# An antibody Fv against a Bacteroidales pyrophosphokinase

The target is 2-amino-4-hydroxy-6-hydroxymethyldihydropteridine pyrophosphokinase from Bacteroidales.

Target sequence: MIPEPQPVRVYLILGSNMGNRRRNLSTAVSLLVTQLAPWLFSDVRESEVLETEPWGMAPGSEPFLNQAISFETTVPPEPLLEVCKWVEQKLGRIAHEPEYDSEGRRIYRPRTIDIDIVLYGDRHVDTPALKIPHPQIEERDYAKRLLKQILY

Starting Fv, numbered sequentially along each chain: VH: QVQLPESGPRLVKPSETLSLTCSVSGESLKGKLEYFTWIRQHPGKGLEWIGNILTLGVTKYSPSLKTRLTISIDTSKNQFYLRLNSATAADTAVYYCARNGLLDEDSDQPQNAMDVWGQGTTVTVSS VL: DIVMTQSPLSLPVTPGEPASISCRSSQSLQNRYGKKQLDWYLQKPGQSPQLLIYLASKRFSGVPDRFSGSGSGTYFTLKISRVEAEDVGVYYCMQNLRAPYTFGQGTKVEIK

The two are predicted to dock like this:
Amino acid sequence: MIPEPQPVRVYLILGSNMGNRRRNLSTAVSLLVTQLAPWLFSDVRESEVLETEPWGMAPGSEPFLNQAISFETTVPPEPLLEVCKWVEQKLGRIAHEPEYDSEGRRIYRPRTIDIDIVLYGDRHVDTPALKIPHPQIEERDYAKRLLKQILY
Amino acid sequence: QVQLPESGPRLVKPSETLSLTCSVSGESLKGKLEYFTWIRQHPGKGLEWIGNILTLGVTKYSPSLKTRLTISIDTSKNQFYLRLNSATAADTAVYYCARNGLLDEDSDQPQNAMDVWGQGTTVTVSS
Amino acid sequence: DIVMTQSPLSLPVTPGEPASISCRSSQSLQNRYGKKQLDWYLQKPGQSPQLLIYLASKRFSGVPDRFSGSGSGTYFTLKISRVEAEDVGVYYCMQNLRAPYTFGQGTKVEIK
Repeated sequence: MIPEPQPVRVYLILGSNMGNRRRNLSTAVSLLVTQLAPWLFSDVRESEVLETEPWGMAPGSEPFLNQAISFETTVPPEPLLEVCKWVEQKLGRIAHEPEYDSEGRRIYRPRTIDIDIVLYGDRHVDTPALKIPHPQIEERDYAKRLLKQILY
Repeated sequence: QVQLPESGPRLVKPSETLSLTCSVSGESLKGKLEYFTWIRQHPGKGLEWIGNILTLGVTKYSPSLKTRLTISIDTSKNQFYLRLNSATAADTAVYYCARNGLLDEDSDQPQNAMDVWGQGTTVTVSS
Repeated sequence: DIVMTQSPLSLPVTPGEPASISCRSSQSLQNRYGKKQLDWYLQKPGQSPQLLIYLASKRFSGVPDRFSGSGSGTYFTLKISRVEAEDVGVYYCMQNLRAPYTFGQGTKVEIK
């Protein structure tokens, strides 16, 4: 018999720059809570919503609304990533082939929702599919700001 | 149409392992995110939750059973399983599997209600 | 654990008359979004349970509109406006808020 794993506090950052951005954030949290319900060991903590400028996006793209959340769970990092991907797909995230401008630079499209796993307790994960702590946390001041609001 | 027939031995001797299979028909478990539940009903009694399993393999067990209980899934066979070690007469029951996959008509968002149930399989634990 | 208590446990009915079943929980069943995590199931004789009502008041697909659910917090009611012979069986409420998930004891509805 394998002992049931101890709950671990995980931190996610959600972003949206398409459609009703606030509704997309709240819907994404609701979907996560519903699918993870048996494996949630705390209420979901939510940061304030923070607007940031789009980076590398087509001209005229809307700014992102970003929010950090945390909760305790027994779901391991890799299945948690798959749940996050499922929520992105459910909200109509459409996979696009990479697009490039006339100078060979990548063009990024607006996103209904992006969900990044930033921290998974004290664990480090380094696979082709998943890096925790998220590698861009140190480069993104907004991420540090949002996480500070919900860290203990 | 999704169906969840249960199967397994109808008679289990005390101290042996109770093993059941829930076969999923009408949908593929591969690439799908949902979770499933085992429920049991003792003779002449009500319903008791046993545990859940996500299609990604993550489990949740009833505290009263967790030291003896294993729930597992094989998406390539479209099946999930219940194993309850060290069976006693108190484990005699009808065992049901169920899907937690309801899509709410108004919001188009999933809900946790059990929308599909198997027909149930009776397991007797007796000498 | 959240304890679910149903009343009555036995409910003889005359066809065409209304019926009402109550369910009480030891804790509020509303989640942080105000959603009421209370489901109702019917187990007809010789059958497995089937979903009737979810989120306290929403009828599952194919459930006749003579069934209705209501309630909030710790008190919930299932009503059948006009009982039909096919409605006999055992009715269970279930909280779907927090593990361990728990059912009421059941209410046996039968024809007088």

All structures and binding effects described here are computed predictions, and none has been measured.

## CDR-H2 and its surroundings

The first step, heavy-chain L56R + D108W, is predicted to destabilize the complex severely. In the starting design, L56 rests against target P79 and E82, while D108 has no persistent partner. Arginine might seem a natural match for E82, but the variant cannot be placed reliably on the target, so there are no new contacts to inspect. Either mutation could be responsible, and the starting design remains the incumbent.

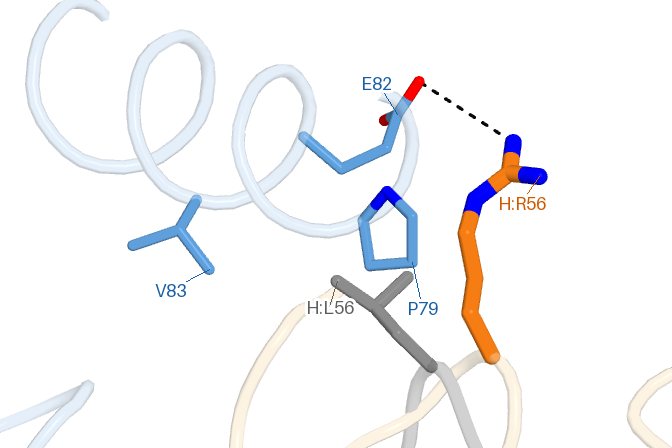
Heavy-chain L56R beside target P79, E82 and V83, with the old side chain in gray, the new one in orange and target residues in blue. These views use one predicted model apiece and draw its polar contacts as dashes; a bond that most other predictions lack is treated as absent in the text.

Heavy-chain Y61K leaves predicted binding essentially unchanged. The tyrosine only grazes target E4, whereas the lysine forms a salt bridge with it. Elsewhere, heavy-chain Q109 loses its hydrogen bond to target S30, and light-chain R32 leaves target V44. These losses may offset the ion pair, or a bridge to a loop so near the N-terminus may be worth little. Y61 stays.

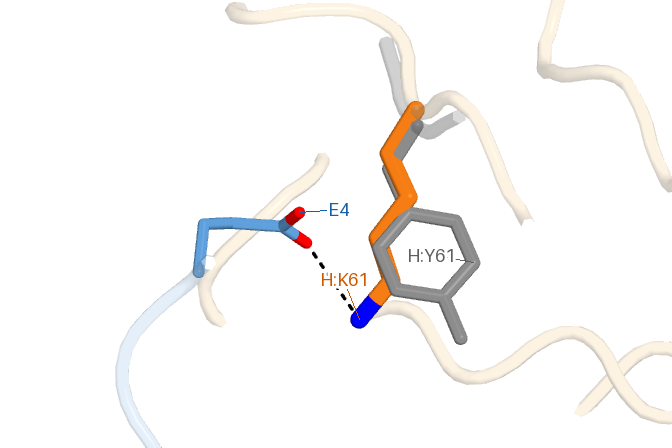
Heavy-chain Y61K with target E4.

## The light-chain loops

Light-chain K35R + Y101F gives a better predicted binder and becomes the incumbent. K35 has no consistent contact, but R35 hydrogen-bonds to target S30 and T34, one helical turn apart, a span that suits the broad guanidinium group. F101 sits against target P38 as the tyrosine did, so that contact needs no hydroxyl. The new bonds are the visible gain, although neither mutation is tested alone.

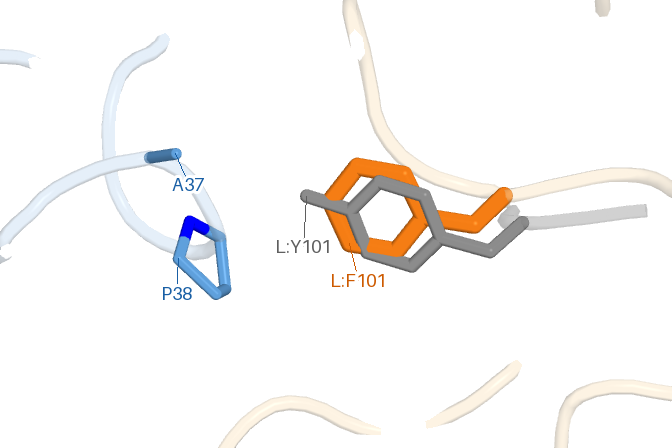
Light-chain Y101F beside target A37 and P38.

Next, light-chain Y33D is predicted to stabilize the complex and is carried forward. The tyrosine hydrogen-bonds to target E46, while the aspartate bonds to target S30 instead. Its light-chain neighbors also gain: R32 meets target V29, and R35 adds a bond to the backbone of S30. Heavy-chain Q109 gives up its own bond to that serine. Removing the ring plausibly lets CDR-L1 settle more closely along the helix.

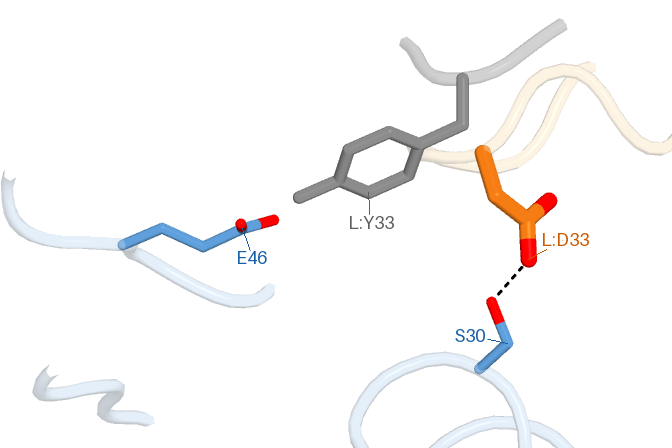
Light-chain Y33D with target S30 and E46.

With light-chain A99M, the Fv is a far poorer predicted binder. The alanine just brushes target P38, and the methionine variant has no dependable binding mode. A slight contact need not mean spare room: the longer side chain may crowd P38 or distort CDR-L3. The alanine is retained.

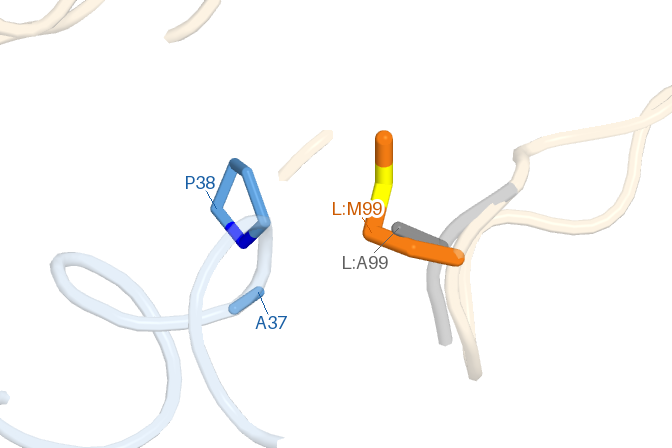
Light-chain A99M near target A37 and P38.

## Around target P38 and W39

Heavy-chain N52D + light-chain F101V makes no appreciable difference to predicted binding, so the incumbent stands. D52 preserves the asparagine's contacts with target P38 and W39, but the short valine loses the ring's contacts with target A37 and P38. Light-chain D33 loses its bond to target S30, and light-chain R35 loses those to the S30 backbone and T34. In apparent compensation, heavy-chain K66 pairs with target E4, while heavy-chain L102 and E105 reach target L31 and K90, respectively.

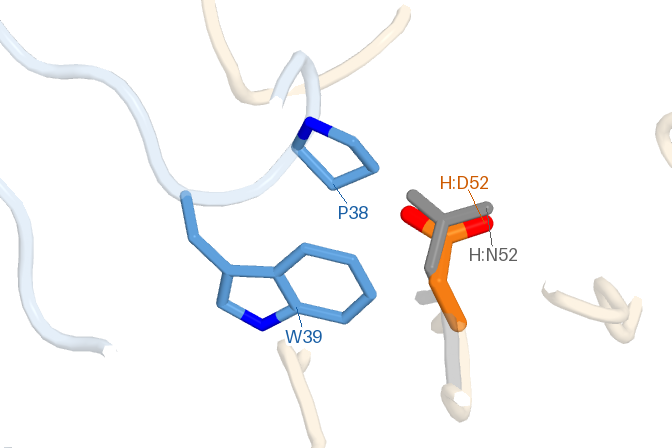
Heavy-chain N52D next to target P38 and W39.

Heavy-chain V58A + light-chain F101D is predicted to destabilize the complex greatly and is discarded. In the incumbent, V58 touches target W39, V75, P76 and P79, and F101 covers target A37 and P38. The variant's placement is too uncertain to assign contacts. It both trims a hydrophobic side chain and puts a carboxylate where a nonpolar surface would offer little compensation for lost water, and this step cannot separate the two effects.

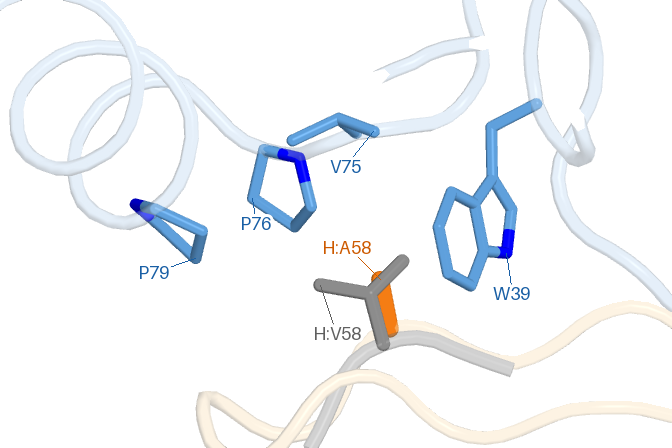
Heavy-chain V58A among target W39, V75, P76 and P79.

## The flanking helices

Heavy-chain L56M + Q111L yields a much poorer predicted binder and is also dropped. Locally, little changes: M56 still lies against target P79 and E82, and L111 skims target T34 as the glutamine did. Farther away, heavy-chain L33 loses its backbone hydrogen bond to target Q35, and light-chain R35 loses its bond to the S30 backbone. A small shift of the Fv could account for both, but the contacts do not fully explain so large a penalty.

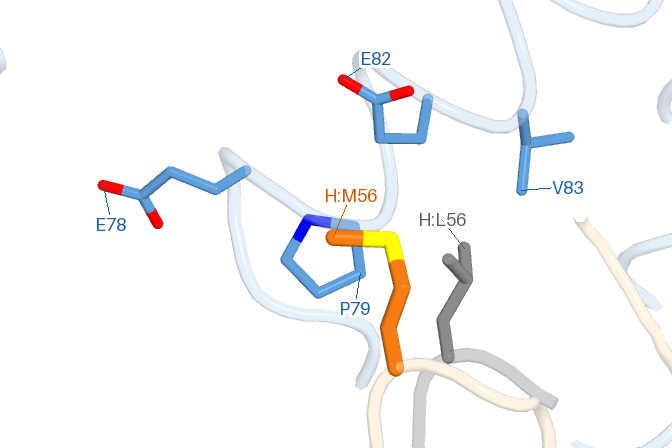
Heavy-chain L56M with target E78, P79, E82 and V83.

Light-chain N31K is predicted to destabilize the complex, leaving the incumbent in place. Both side chains make only glancing contact with target V33, and the losses appear next door. Light-chain R32 gives up target V29 and its salt bridge to target E46, and light-chain D33 loses target S30. The asparagine may help shape CDR-L1, or another positive charge beside R32 may disturb the loop.

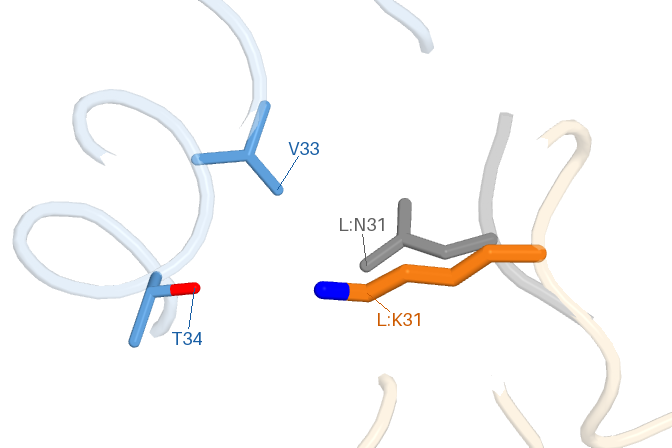
Light-chain N31K near target V33 and T34.

## The rim of the P38–W39 loop

The pair heavy-chain N52K + light-chain F101Y makes a far poorer predicted binder and is not kept. The original residues both touch target P38, with N52 also against W39 and F101 against A37, but the variant finds no convincing orientation. Tyrosine was accommodated at light-chain 101 in the starting design, so suspicion falls on the lysine. It may be too long for a site where asparagine and aspartate both fit.

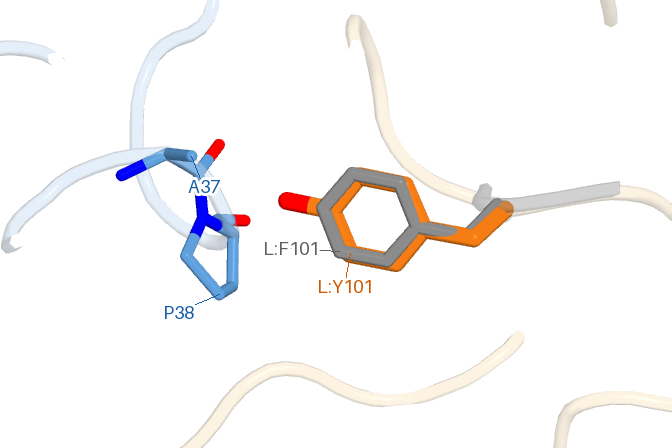
Light-chain F101Y beside target A37 and P38, with the variant superimposed on the earlier design's pose.

Heavy-chain Y35F + Q109N is predicted to destabilize the complex substantially, despite its conservative chemistry, and the incumbent holds. F35 keeps the tyrosine's contacts with target P38 and W39 and even adds target Q35. The shorter N109 no longer reaches target L31. That one loss hardly explains the size of the effect; the tyrosine hydroxyl might also have a structural role within the Fv.

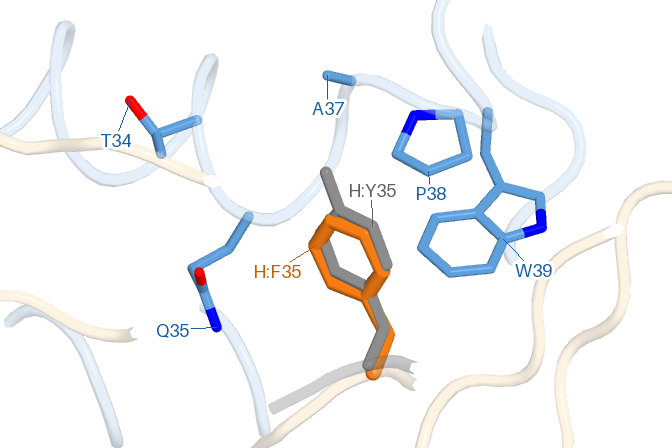
Heavy-chain Y35F with target T34, Q35, A37, P38 and W39.

Heavy-chain K60R + D108E is predicted to stabilize the complex and becomes the new incumbent. K60 already forms a salt bridge with target E4 and lies against target P38 and W39. R60 keeps all of this, adds a hydrogen bond to the P38 backbone and reaches target F41. E108, by contrast, loses the aspartate's backbone hydrogen bond with target K90 and scarcely meets that residue. The flat guanidinium, able to pack and donate several bonds at once, is the likelier contributor, though it is not tested separately.

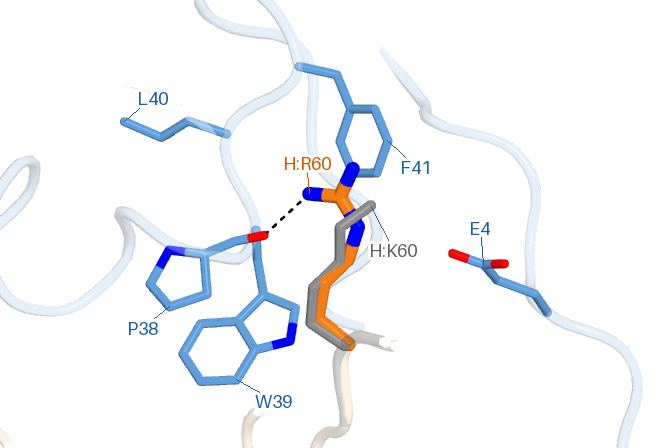
Heavy-chain K60R with target E4, P38, W39, L40 and F41.

Heavy-chain T59D + light-chain F101L produces a poorer predicted binder and is set aside. The backbone hydrogen bond from position 59 to target W39 survives, as might be expected of a main-chain interaction. L101, however, loses target P38, and light-chain R35 loses its bonds to the S30 backbone and T34. F101V was accompanied by the same losses, suggesting that the ring helps seat the light chain, although D59 may share the cost here.

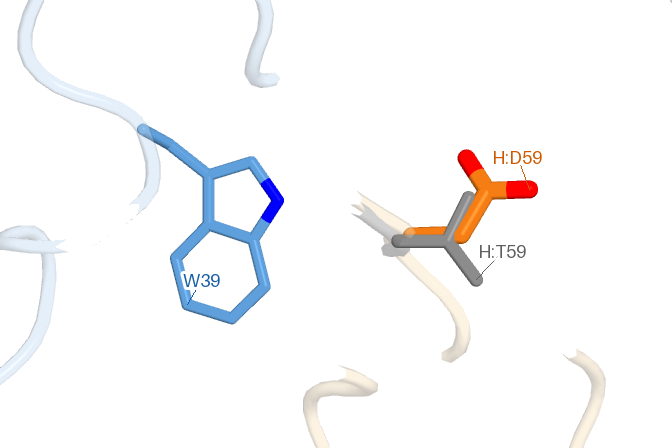
Heavy-chain T59D beside target W39.

On its own, heavy-chain V58A has no clear effect on predicted binding, and the valine stays. Alanine keeps target W39 but loses V75, P76 and P79, so those contacts seem to contribute little. This points to light-chain F101D as the main problem in the earlier pair, with the caveat that the incumbent has changed since then.

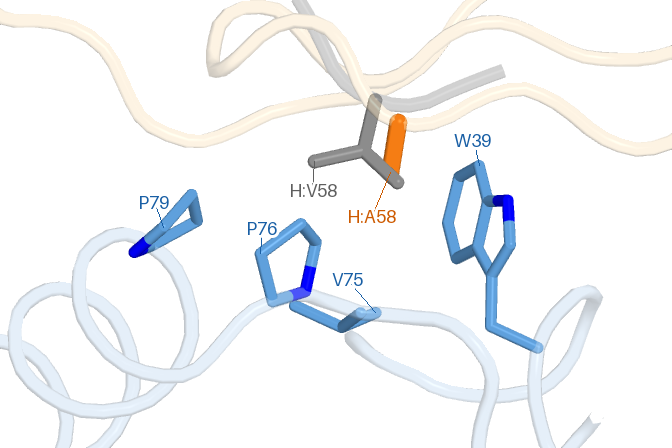
Heavy-chain V58A with target W39, V75, P76 and P79.

## CDR-L1 between target S30 and E46

Light-chain R32F + D33R is about neutral for predicted binding and is not adopted. In the incumbent, both residues hydrogen-bond to target S30, and R32 also touches target V29 and pairs with E46. In the variant, F32 lies across target V29, V33, V44 and E46. R33 takes over the salt bridge, touches V29 and bonds to target S26 and S30, so the same polar partners are served from a different position. Heavy-chain P110 trades target W86 for T34, heavy-chain Q109 leaves target L31, and light-chain R35 loses its bond to the S30 backbone, which may cancel any local gain.

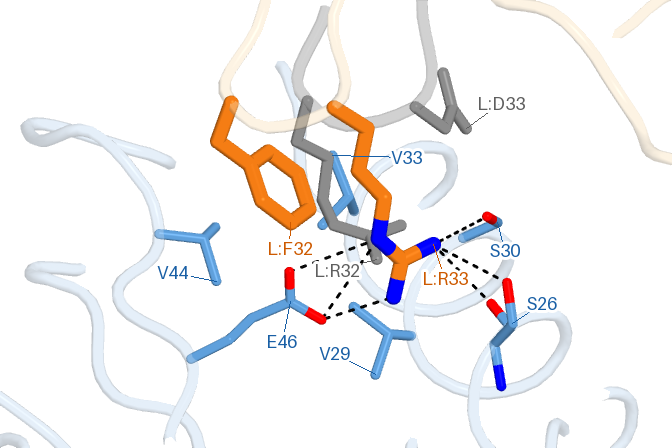
Light-chain R32F + D33R with target S26, V29, S30, V33, V44 and E46.

## What the target asks of a binder

The best design carries heavy-chain K60R + D108E and light-chain Y33D + K35R + Y101F. It is a far better predicted binder than the starting Fv, and its interface is modelled with confidence.

Its sequence: VH: QVQLPESGPRLVKPSETLSLTCSVSGESLKGKLEYFTWIRQHPGKGLEWIGNILTLGVTRYSPSLKTRLTISIDTSKNQFYLRLNSATAADTAVYYCARNGLLDEDSEQPQNAMDVWGQGTTVTVSS VL: DIVMTQSPLSLPVTPGEPASISCRSSQSLQNRDGRKQLDWYLQKPGQSPQLLIYLASKRFSGVPDRFSGSGSGTYFTLKISRVEAEDVGVYYCMQNLRAPFTFGQGTKVEIK

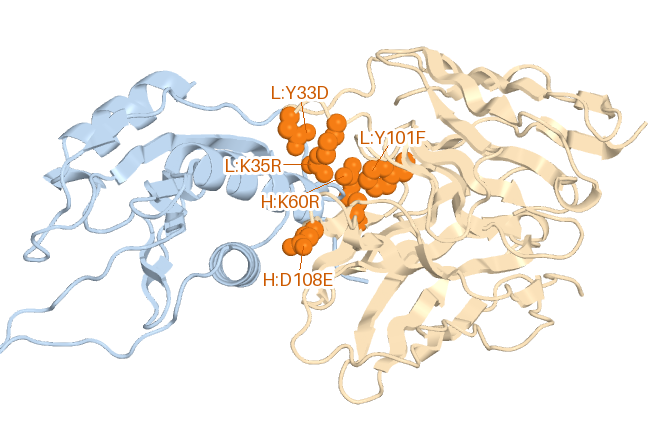
The complete final complex, with the target in pale blue, the binder in pale orange and side chains that differ from the start as orange spheres.

The predictions favor a close fit around target P38 and W39. Heavy-chain Y35, N52 and L54 and light-chain F101 supply aromatic or compact side chains there, and heavy-chain T59 adds a backbone bond. Arginine at heavy-chain 60 appears well suited to linking this loop with target E4. Nearby, heavy-chain 58 tolerates alanine.

Along the helix bearing target S30 and T34, the predictions favor hydrogen-bonding groups, supplied by light-chain D33 and R35 and heavy-chain N112. An arginine at light-chain 32 or 33 can pair with target E46. Heavy-chain L33, L56 and P110 provide nonpolar contact with the helix running from target P79 to W86.

The predictions argue against methionine at light-chain 99 and lysine at light-chain 31. Less certainly, since the evidence comes from paired mutations, they disfavor aspartate at light-chain 101, lysine at heavy-chain 52 and replacement of heavy-chain Y35 or L56. Across these steps, the favored designs add polar contacts while preserving both the packing around P38 and the CDR-L1 network.